Designing a nanobody against dihydroneopterin aldolase

A tryptophan on a loop is the landmark of this site on dihydroneopterin aldolase from Verrucomicrobium. The site also takes in a helix and parts of the strands. Our binder is a nanobody with three binding loops, CDR1 to CDR3, and both chains are numbered sequentially, without an antibody numbering scheme.

Target: MIMIHPDQIQIVGLDLPVRIGVPEEERENWQVLSADITMEMARGFDTMTDELSCTLDYSVAANQARDLAAGRPRLLLETLAAELVAYFLEDDRVDCVEVTLRKRILPGTNHVAVKMRRSKRVA

Starting binder: QVQLQESGGGLVQAGGSLRLSCAASGTTSGIFVTGWYRQAPGKEREFVATITKSGSIDYADSVKGRFTISRDNAKNTVYLQMNSLKPEDTAVYYCAVIALLGRFAFYWGQGTQVTVSS

Backbone model:
Amino acid sequence: MIMIHPDQIQIVGLDLPVRIGVPEEERENWQVLSADITMEMARGFDTMTDELSCTLDYSVAANQARDLAAGRPRLLLETLAAELVAYFLEDDRVDCVEVTLRKRILPGTNHVAVKMRRSKRVA
Amino acid sequence: QVQLQESGGGLVQAGGSLRLSCAASGTTSGIFVTGWYRQAPGKEREFVATITKSGSIDYADSVKGRFTISRDNAKNTVYLQMNSLKPEDTAVYYCAVIALLGRFAFYWGQGTQVTVSS
């Protein structure tokens, strides 16, 4: 059996300005989440030429994630995670997206986090 | 680092209009979100409107349809057009930004008074 190990682009520790939380007063103030975004690529790195057009521009992807996160308030981290995953899965170059969102809320912890992973349907 | 100057406040009759301006100076290239907040006497500061660098806009329910936020990037200025003003809109209006200057930092203006007479 041959195991295929997809190549990945990762954006790790990305600051995301958000207004998020169940209480309304929490959503009235901006917070900064920390995010990890992992994208499994449809095409192996060894099949690409050394040109930016052959790959996903992670600087653009980071800005897109920030724009989506800041664009409206949300109650749940899960909602934002789902939106980010869906957004990046629309790119034909990406077969799987995993998002972790970390929020500093509770005393005695570094953060509370949600993690979501989705793959495109195999045709 | 980032300095904010609000202007355009004043006294206006109910049903009237005002346009607030928030001019940013200093290291403005890192500004990611600009917003308007207001504080009435004896009340907590509340969200009014935001505009992001990419142009995404959000409003508080109490001002939707009456207020419009806009931006002039050449002047580093964000505007709040306030129409159909009500006495309940009386407050000090503050401009605030979130800027990426190594890390995200928050900056506030000094505020401008808006008074709506009945």

All structures and binding changes here come from a model's predictions for each variant, and none is measured. Each variant is built on, and compared with, the best design so far, the incumbent.

1. The binder bearing phenylalanine 32 to leucine in CDR1 and serine 56 to arginine in CDR2 is predicted to stick far better than the starting design. Ser56 touched only the target's Gly71, whereas arginine lies along Asp67, Leu68 and Gly71 and forms a salt bridge with Asp67. The binder's Thr52 and Lys53 backbone also gain hydrogen bonds to Asp67. Leu32 merely grazes the target's Arg66, where phenylalanine covered Pro17, Arg66 and Ala70. The new contacts suggest arginine drives the gain, but neither replacement is isolated. Both are carried forward.

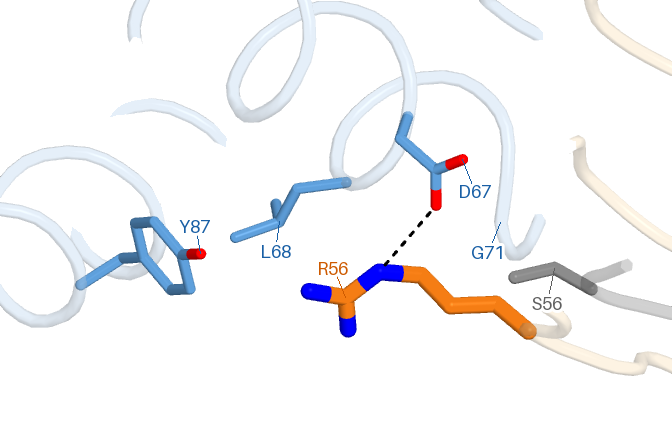
Serine 56 to arginine beside Asp67, Leu68 and Gly71, with the old side chain gray, the new one orange and target residues blue. In every panel, a dashed line is a polar contact in that particular model; the description keeps to bonds found in a majority of the models.

2. Arginine 56 to asparagine is expected to lower affinity sharply. The model finds no reliable pose for this variant. Asparagine is short and neutral, so it probably cannot reproduce either the packing along the target's helix or the salt bridge to Asp67. Arg56 stays.

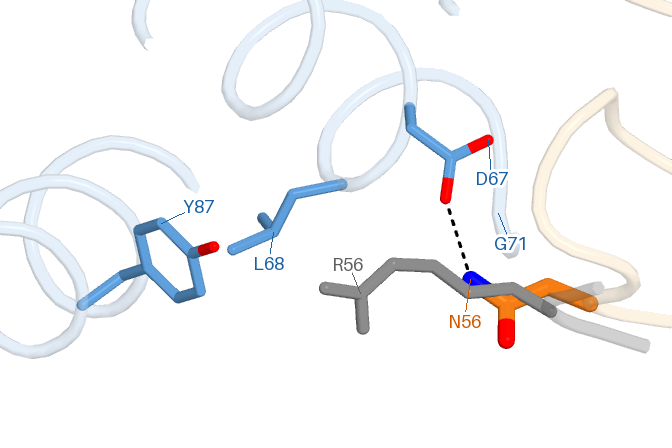
Arginine 56 to asparagine near the target's Asp67, Leu68 and Gly71.

3. The model says phenylalanine 104 to glutamine, in CDR3, greatly weakens the interface. The ring rested on the target's Asp15, Pro17 and Val32, and without it the binder cannot be placed with confidence. A flexible amide is presumably a poor cover for this partly nonpolar patch. Phe104 stays.

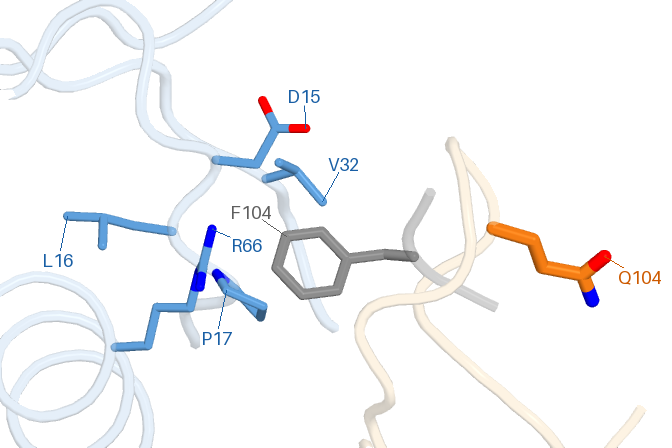
Phenylalanine 104 to glutamine near the target's Asp15, Pro17 and Val32.

4. As I read the prediction, serine 54 to glycine, in CDR2, is a gain for binding. Serine hydrogen-bonded to the target's Asp67 through both backbone and side chain. Glycine keeps only the backbone bond, and the binder's Thr52 loses its packing on Asp67. The contacts do not explain the gain, though glycine may let the loop turn more easily. This variant becomes the incumbent.

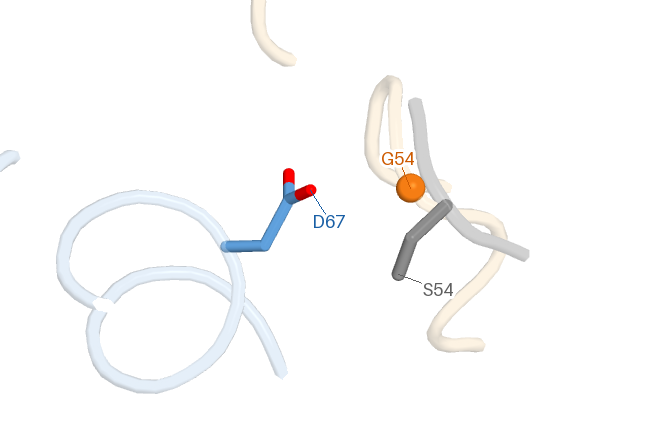
Serine 54 to glycine beside the target's Asp67.

5. Were the binder to take on phenylalanine 106 to leucine, in CDR3, the predicted result would be little change in binding. Phenylalanine lay against the target's Trp30, while leucine makes no consistent contact. That contact seems dispensable, perhaps because other binder residues also meet Trp30. The incumbent is unchanged.

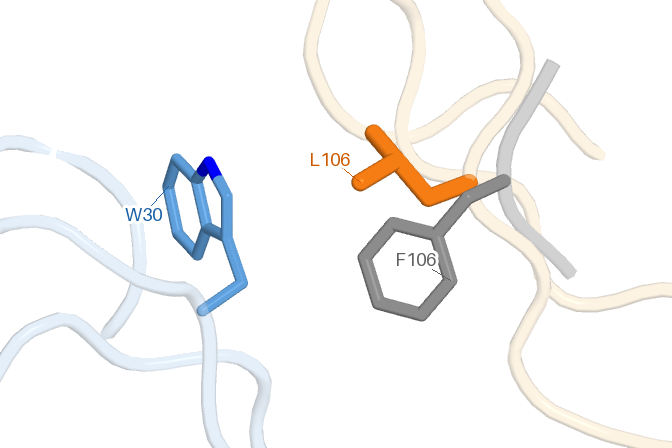
Phenylalanine 106 to leucine near the target's Trp30.

6. When aspartate 58 to arginine, in CDR2, and phenylalanine 106 to leucine are introduced together, predicted binding declines steeply. Asp58 formed a salt bridge with the target's Arg19 and packed against Arg72; the variant has no trustworthy pose. Leu106 alone was neutral, which points to Arg58, probably because it brings positive charge up to two arginines. Neither is kept.

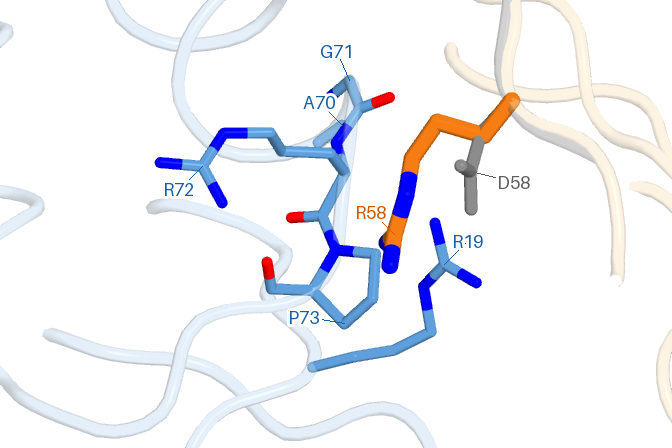
Aspartate 58 to arginine near the target's Arg19 and Arg72, with the variant laid onto the earlier design's pose.

7. The binder bearing isoleucine 98 to tyrosine, in CDR3, is predicted to stick less well than the incumbent. Tyrosine keeps isoleucine's contact with the target's Trp30 and adds Pro17, so lost contacts are not the explanation. The larger, more polar ring may simply fit less comfortably. Ile98 stays.

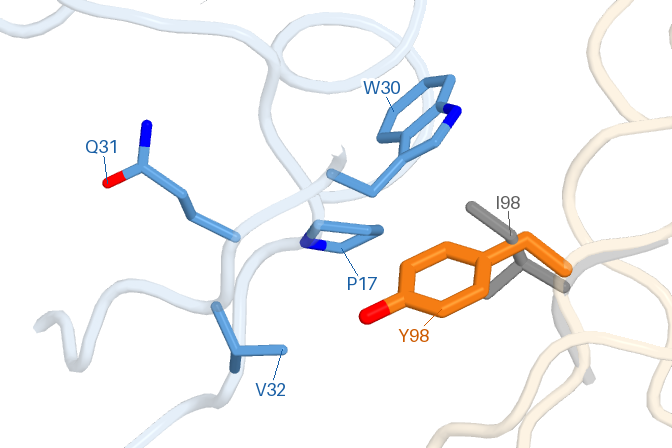
Isoleucine 98 to tyrosine beside the target's Pro17 and Trp30.

8. Threonine 52 to tyrosine with arginine 56 to serine, both in CDR2, is expected to lower affinity greatly. Thr52 hydrogen-bonded to the target's Asp67 and sat against Ala70, while Arg56 covered Asp67, Leu68 and Gly71. No dependable pose emerges. Crowding by tyrosine, serine's short reach, or both could be responsible. Neither is kept.

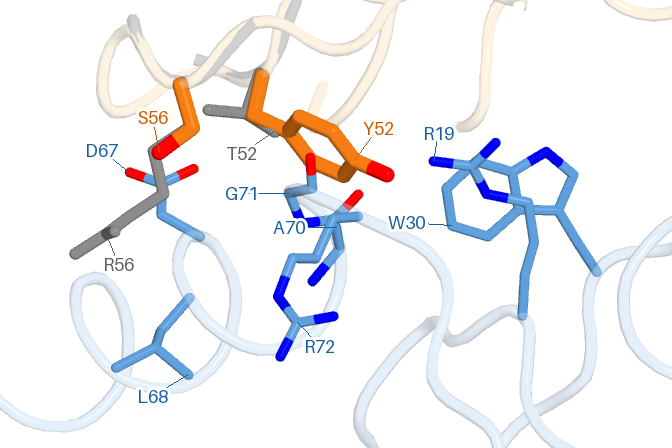
Threonine 52 to tyrosine and arginine 56 to serine near the target's Asp67, Ala70 and Gly71, with the variant laid onto the earlier design's pose.

9. The model says isoleucine 57 to serine, in CDR2, with phenylalanine 106 to tryptophan leaves the interface about as strong. Either residue at 57 only brushes the target's Gly71, and tryptophan meets Trp30 as phenylalanine did. Both positions appear tolerant, and the incumbent stands.

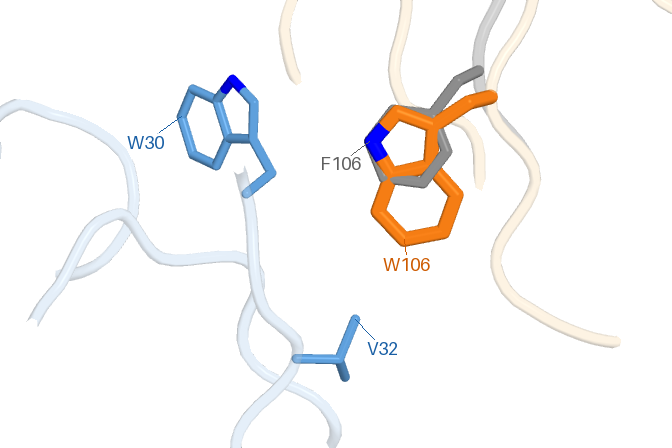
Phenylalanine 106 to tryptophan near the target's Trp30 and Val32.

10. On the model's evidence, I count threonine 50 to tyrosine with isoleucine 57 to phenylalanine, both in CDR2, as a large loss for binding. Thr50 lightly touched the target's Arg19 and Trp30, and Ile57 skimmed Gly71. With two rings added, the pose becomes uncertain. Bulk is a plausible cause, but this pair cannot tell us at which position. Neither is kept.

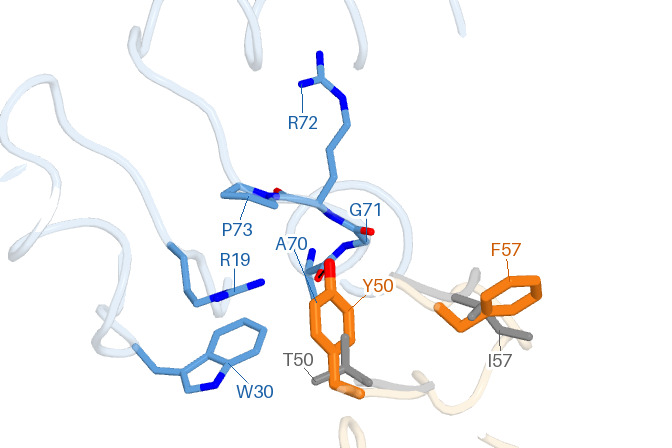
Threonine 50 to tyrosine and isoleucine 57 to phenylalanine near the target's Arg19, Trp30 and Gly71.

11. Were the binder to take on threonine 50 to tyrosine alone, the predicted result would be a large loss of binding. Again the model cannot settle on a pose, so Tyr50 suffices to account for the previous result. Threonine's light contact with the target's Arg19 and Trp30 evidently does not mean there is room for a ring. Thr50 stays.

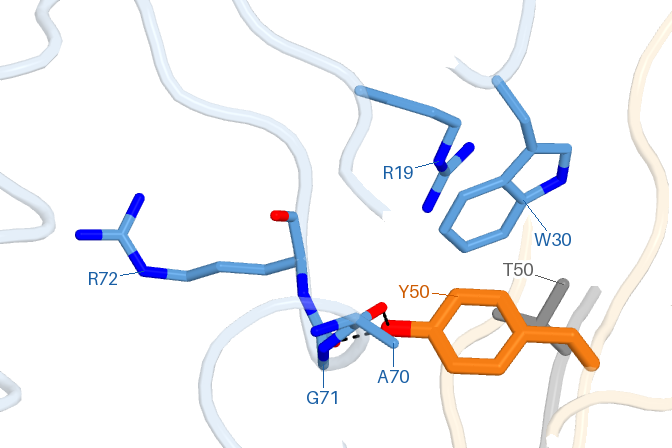
Threonine 50 to tyrosine near the target's Arg19 and Trp30.

12. When arginine 56 to leucine and aspartate 58 to glutamate are introduced, predicted binding declines. Leucine retains the target's Gly71 but gives up Asp67 and Leu68. Glutamate preserves the Arg19 salt bridge and Arg72 contact and adds Pro73. The lost contacts make Leu56 the likelier cause, though it is not isolated. The incumbent stands.

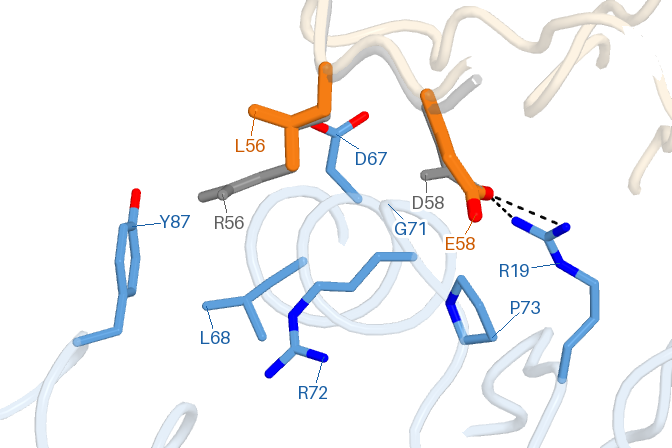
Arginine 56 to leucine and aspartate 58 to glutamate near the target's Arg19, Asp67, Gly71 and Arg72.

13. The binder bearing arginine 56 to methionine and phenylalanine 104 to glutamine is predicted to stick far worse than the incumbent. Methionine covers the same three target residues as arginine, without the charge. Glutamine lets go of Asp15, Pro17 and Val32, and new contacts from the binder's Leu32 and Leu100 do not compensate. Gln104 was already costly alone, so methionine's share is unknown. Neither is kept.

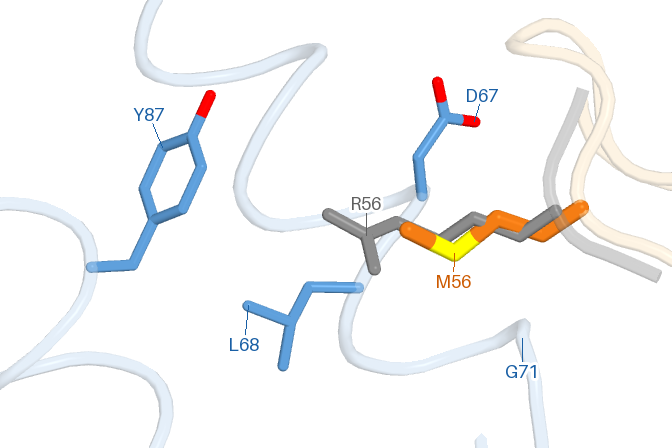
Arginine 56 to methionine beside the target's Asp67, Leu68 and Gly71.

14. Arginine 56 to tryptophan with leucine 100 to glutamate, in CDR3, is expected to lower affinity sharply. Tryptophan hydrogen-bonds to the target's Asp67 and touches Gly71, but misses Leu68. Glutamate, like leucine, only grazes Arg66 and forms no salt bridge. Removing a positive charge and adding a negative one may be unfavorable near the target's aspartates, but the two effects cannot be separated. The incumbent stands.

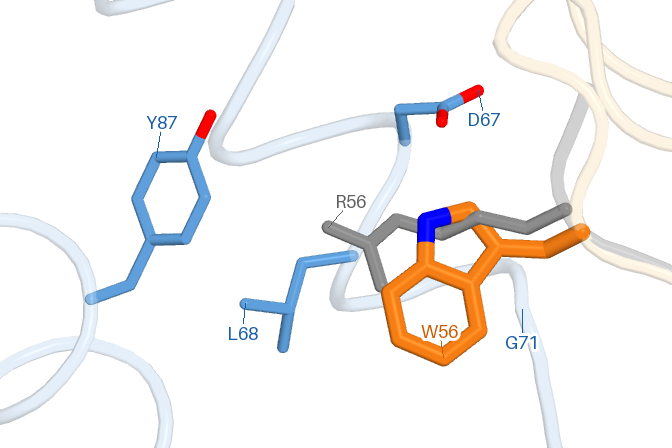
Arginine 56 to tryptophan beside the target's Asp67, Leu68 and Gly71.

15. The model says phenylalanine 104 to tryptophan with phenylalanine 106 to leucine strengthens the interface. Trp104 keeps the target's Asp15 and Pro17 and trades Val32 for Arg66, while Leu106 has only slight contact with Trp30. The binder's Leu32 now settles against Pro17, Arg66 and Ala70. Since Leu106 alone was neutral, Trp104 probably supplies the gain, its broad ring suiting a proline and an arginine. Both are carried forward.

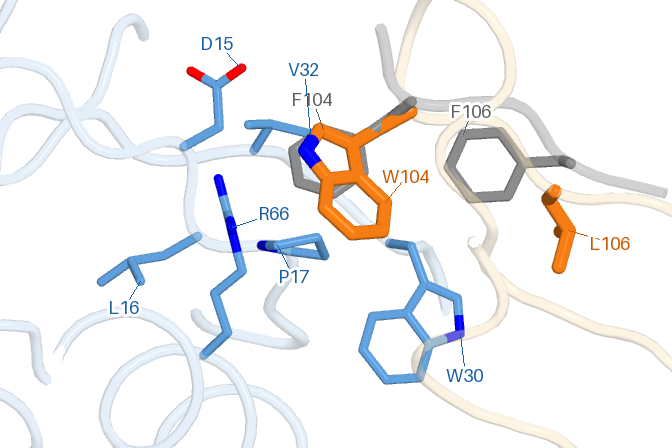
Phenylalanine 104 to tryptophan and phenylalanine 106 to leucine near the target's Asp15, Pro17, Trp30 and Arg66.

16. I take leucine 32 to tyrosine with glycine 54 to asparagine to be a large predicted loss for binding. Both new side chains hydrogen-bond to the target's Asp67, and tyrosine also bonds to the backbone of Asn63 and Asp67. However, position 32 loses Pro17 and Ala70, and the salt bridges from the binder's Arg56 to Asp67 and Asp58 to Arg19 both disappear. The new bonds seem to displace better interactions. Neither replacement is isolated, and neither is kept.

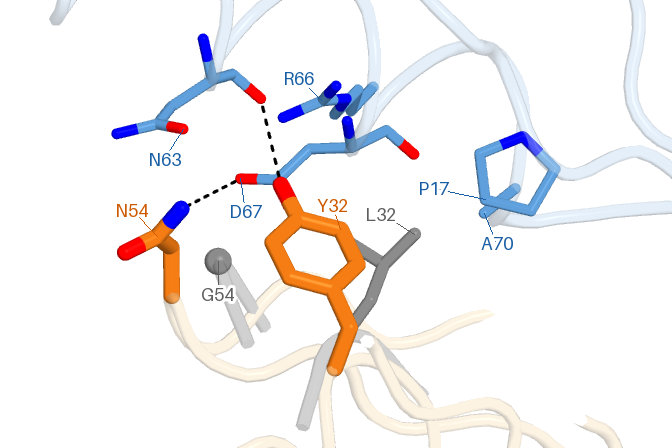
Leucine 32 to tyrosine and glycine 54 to asparagine near the target's Asn63, Arg66 and Asp67.

17. Were the binder to take on arginine 56 to histidine and isoleucine 57 to proline, the predicted result would be a loss of binding. Shorter and usually neutral, histidine only skims the target's Asp67 and Gly71, giving up Leu68 and the salt bridge. Proline brushes Gly71 as isoleucine did, but may also constrain the backbone, so either could contribute. The incumbent stands.

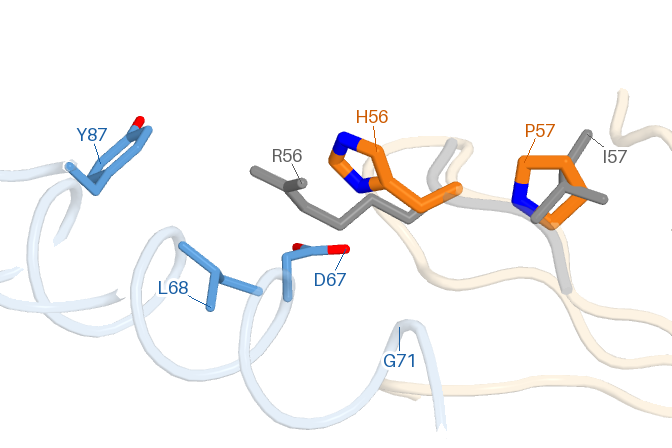
Arginine 56 to histidine and isoleucine 57 to proline near the target's Asp67, Leu68 and Gly71.

The best design overall is variant 15, carrying Leu32, Gly54, Arg56, Trp104 and Leu106. It is predicted to bind far better than the start, with a confidently modelled interface.

Final binder: QVQLQESGGGLVQAGGSLRLSCAASGTTSGILVTGWYRQAPGKEREFVATITKGGRIDYADSVKGRFTISRDNAKNTVYLQMNSLKPEDTAVYYCAVIALLGRWALYWGQGTQVTVSS

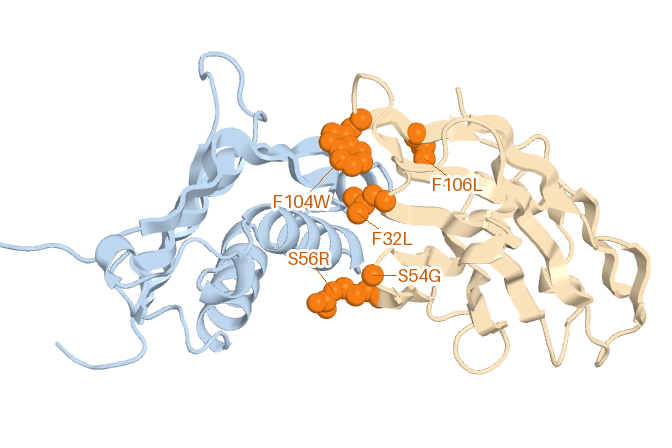
The whole final complex, target pale blue and binder pale orange, with side chains that differ from the start as orange spheres.

What does this target want? Along its helix, the predictions favor a long, positive side chain at binder position 56, pairing with Asp67 and lying over Leu68 and Gly71. Every variant that gives up this arginine fares worse, although most carry a second replacement. Nearby, they favor Thr52 and the backbone of Gly54 as hydrogen-bond partners for Asp67, and an acidic residue at 58 facing the target's Arg19 and Arg72.

Around the target's Pro17 and Arg66, they favor a large aromatic residue at 104, preferably tryptophan, with nonpolar Leu32 alongside. The target's Trp30 is held by packing from the binder's Val33 and Ile98 and a hydrogen bond from framework Tyr37, though only Ile98 is varied here. Position 106 is permissive. One untested liability remains, the binder's Glu44 lying near the target's like-charged Glu28.

The predictions argue against tyrosine at 50 or 98, glutamine at 104, positive charge at 58, and extra hydrogen bonds to Asp67 that come at the expense of the salt bridges.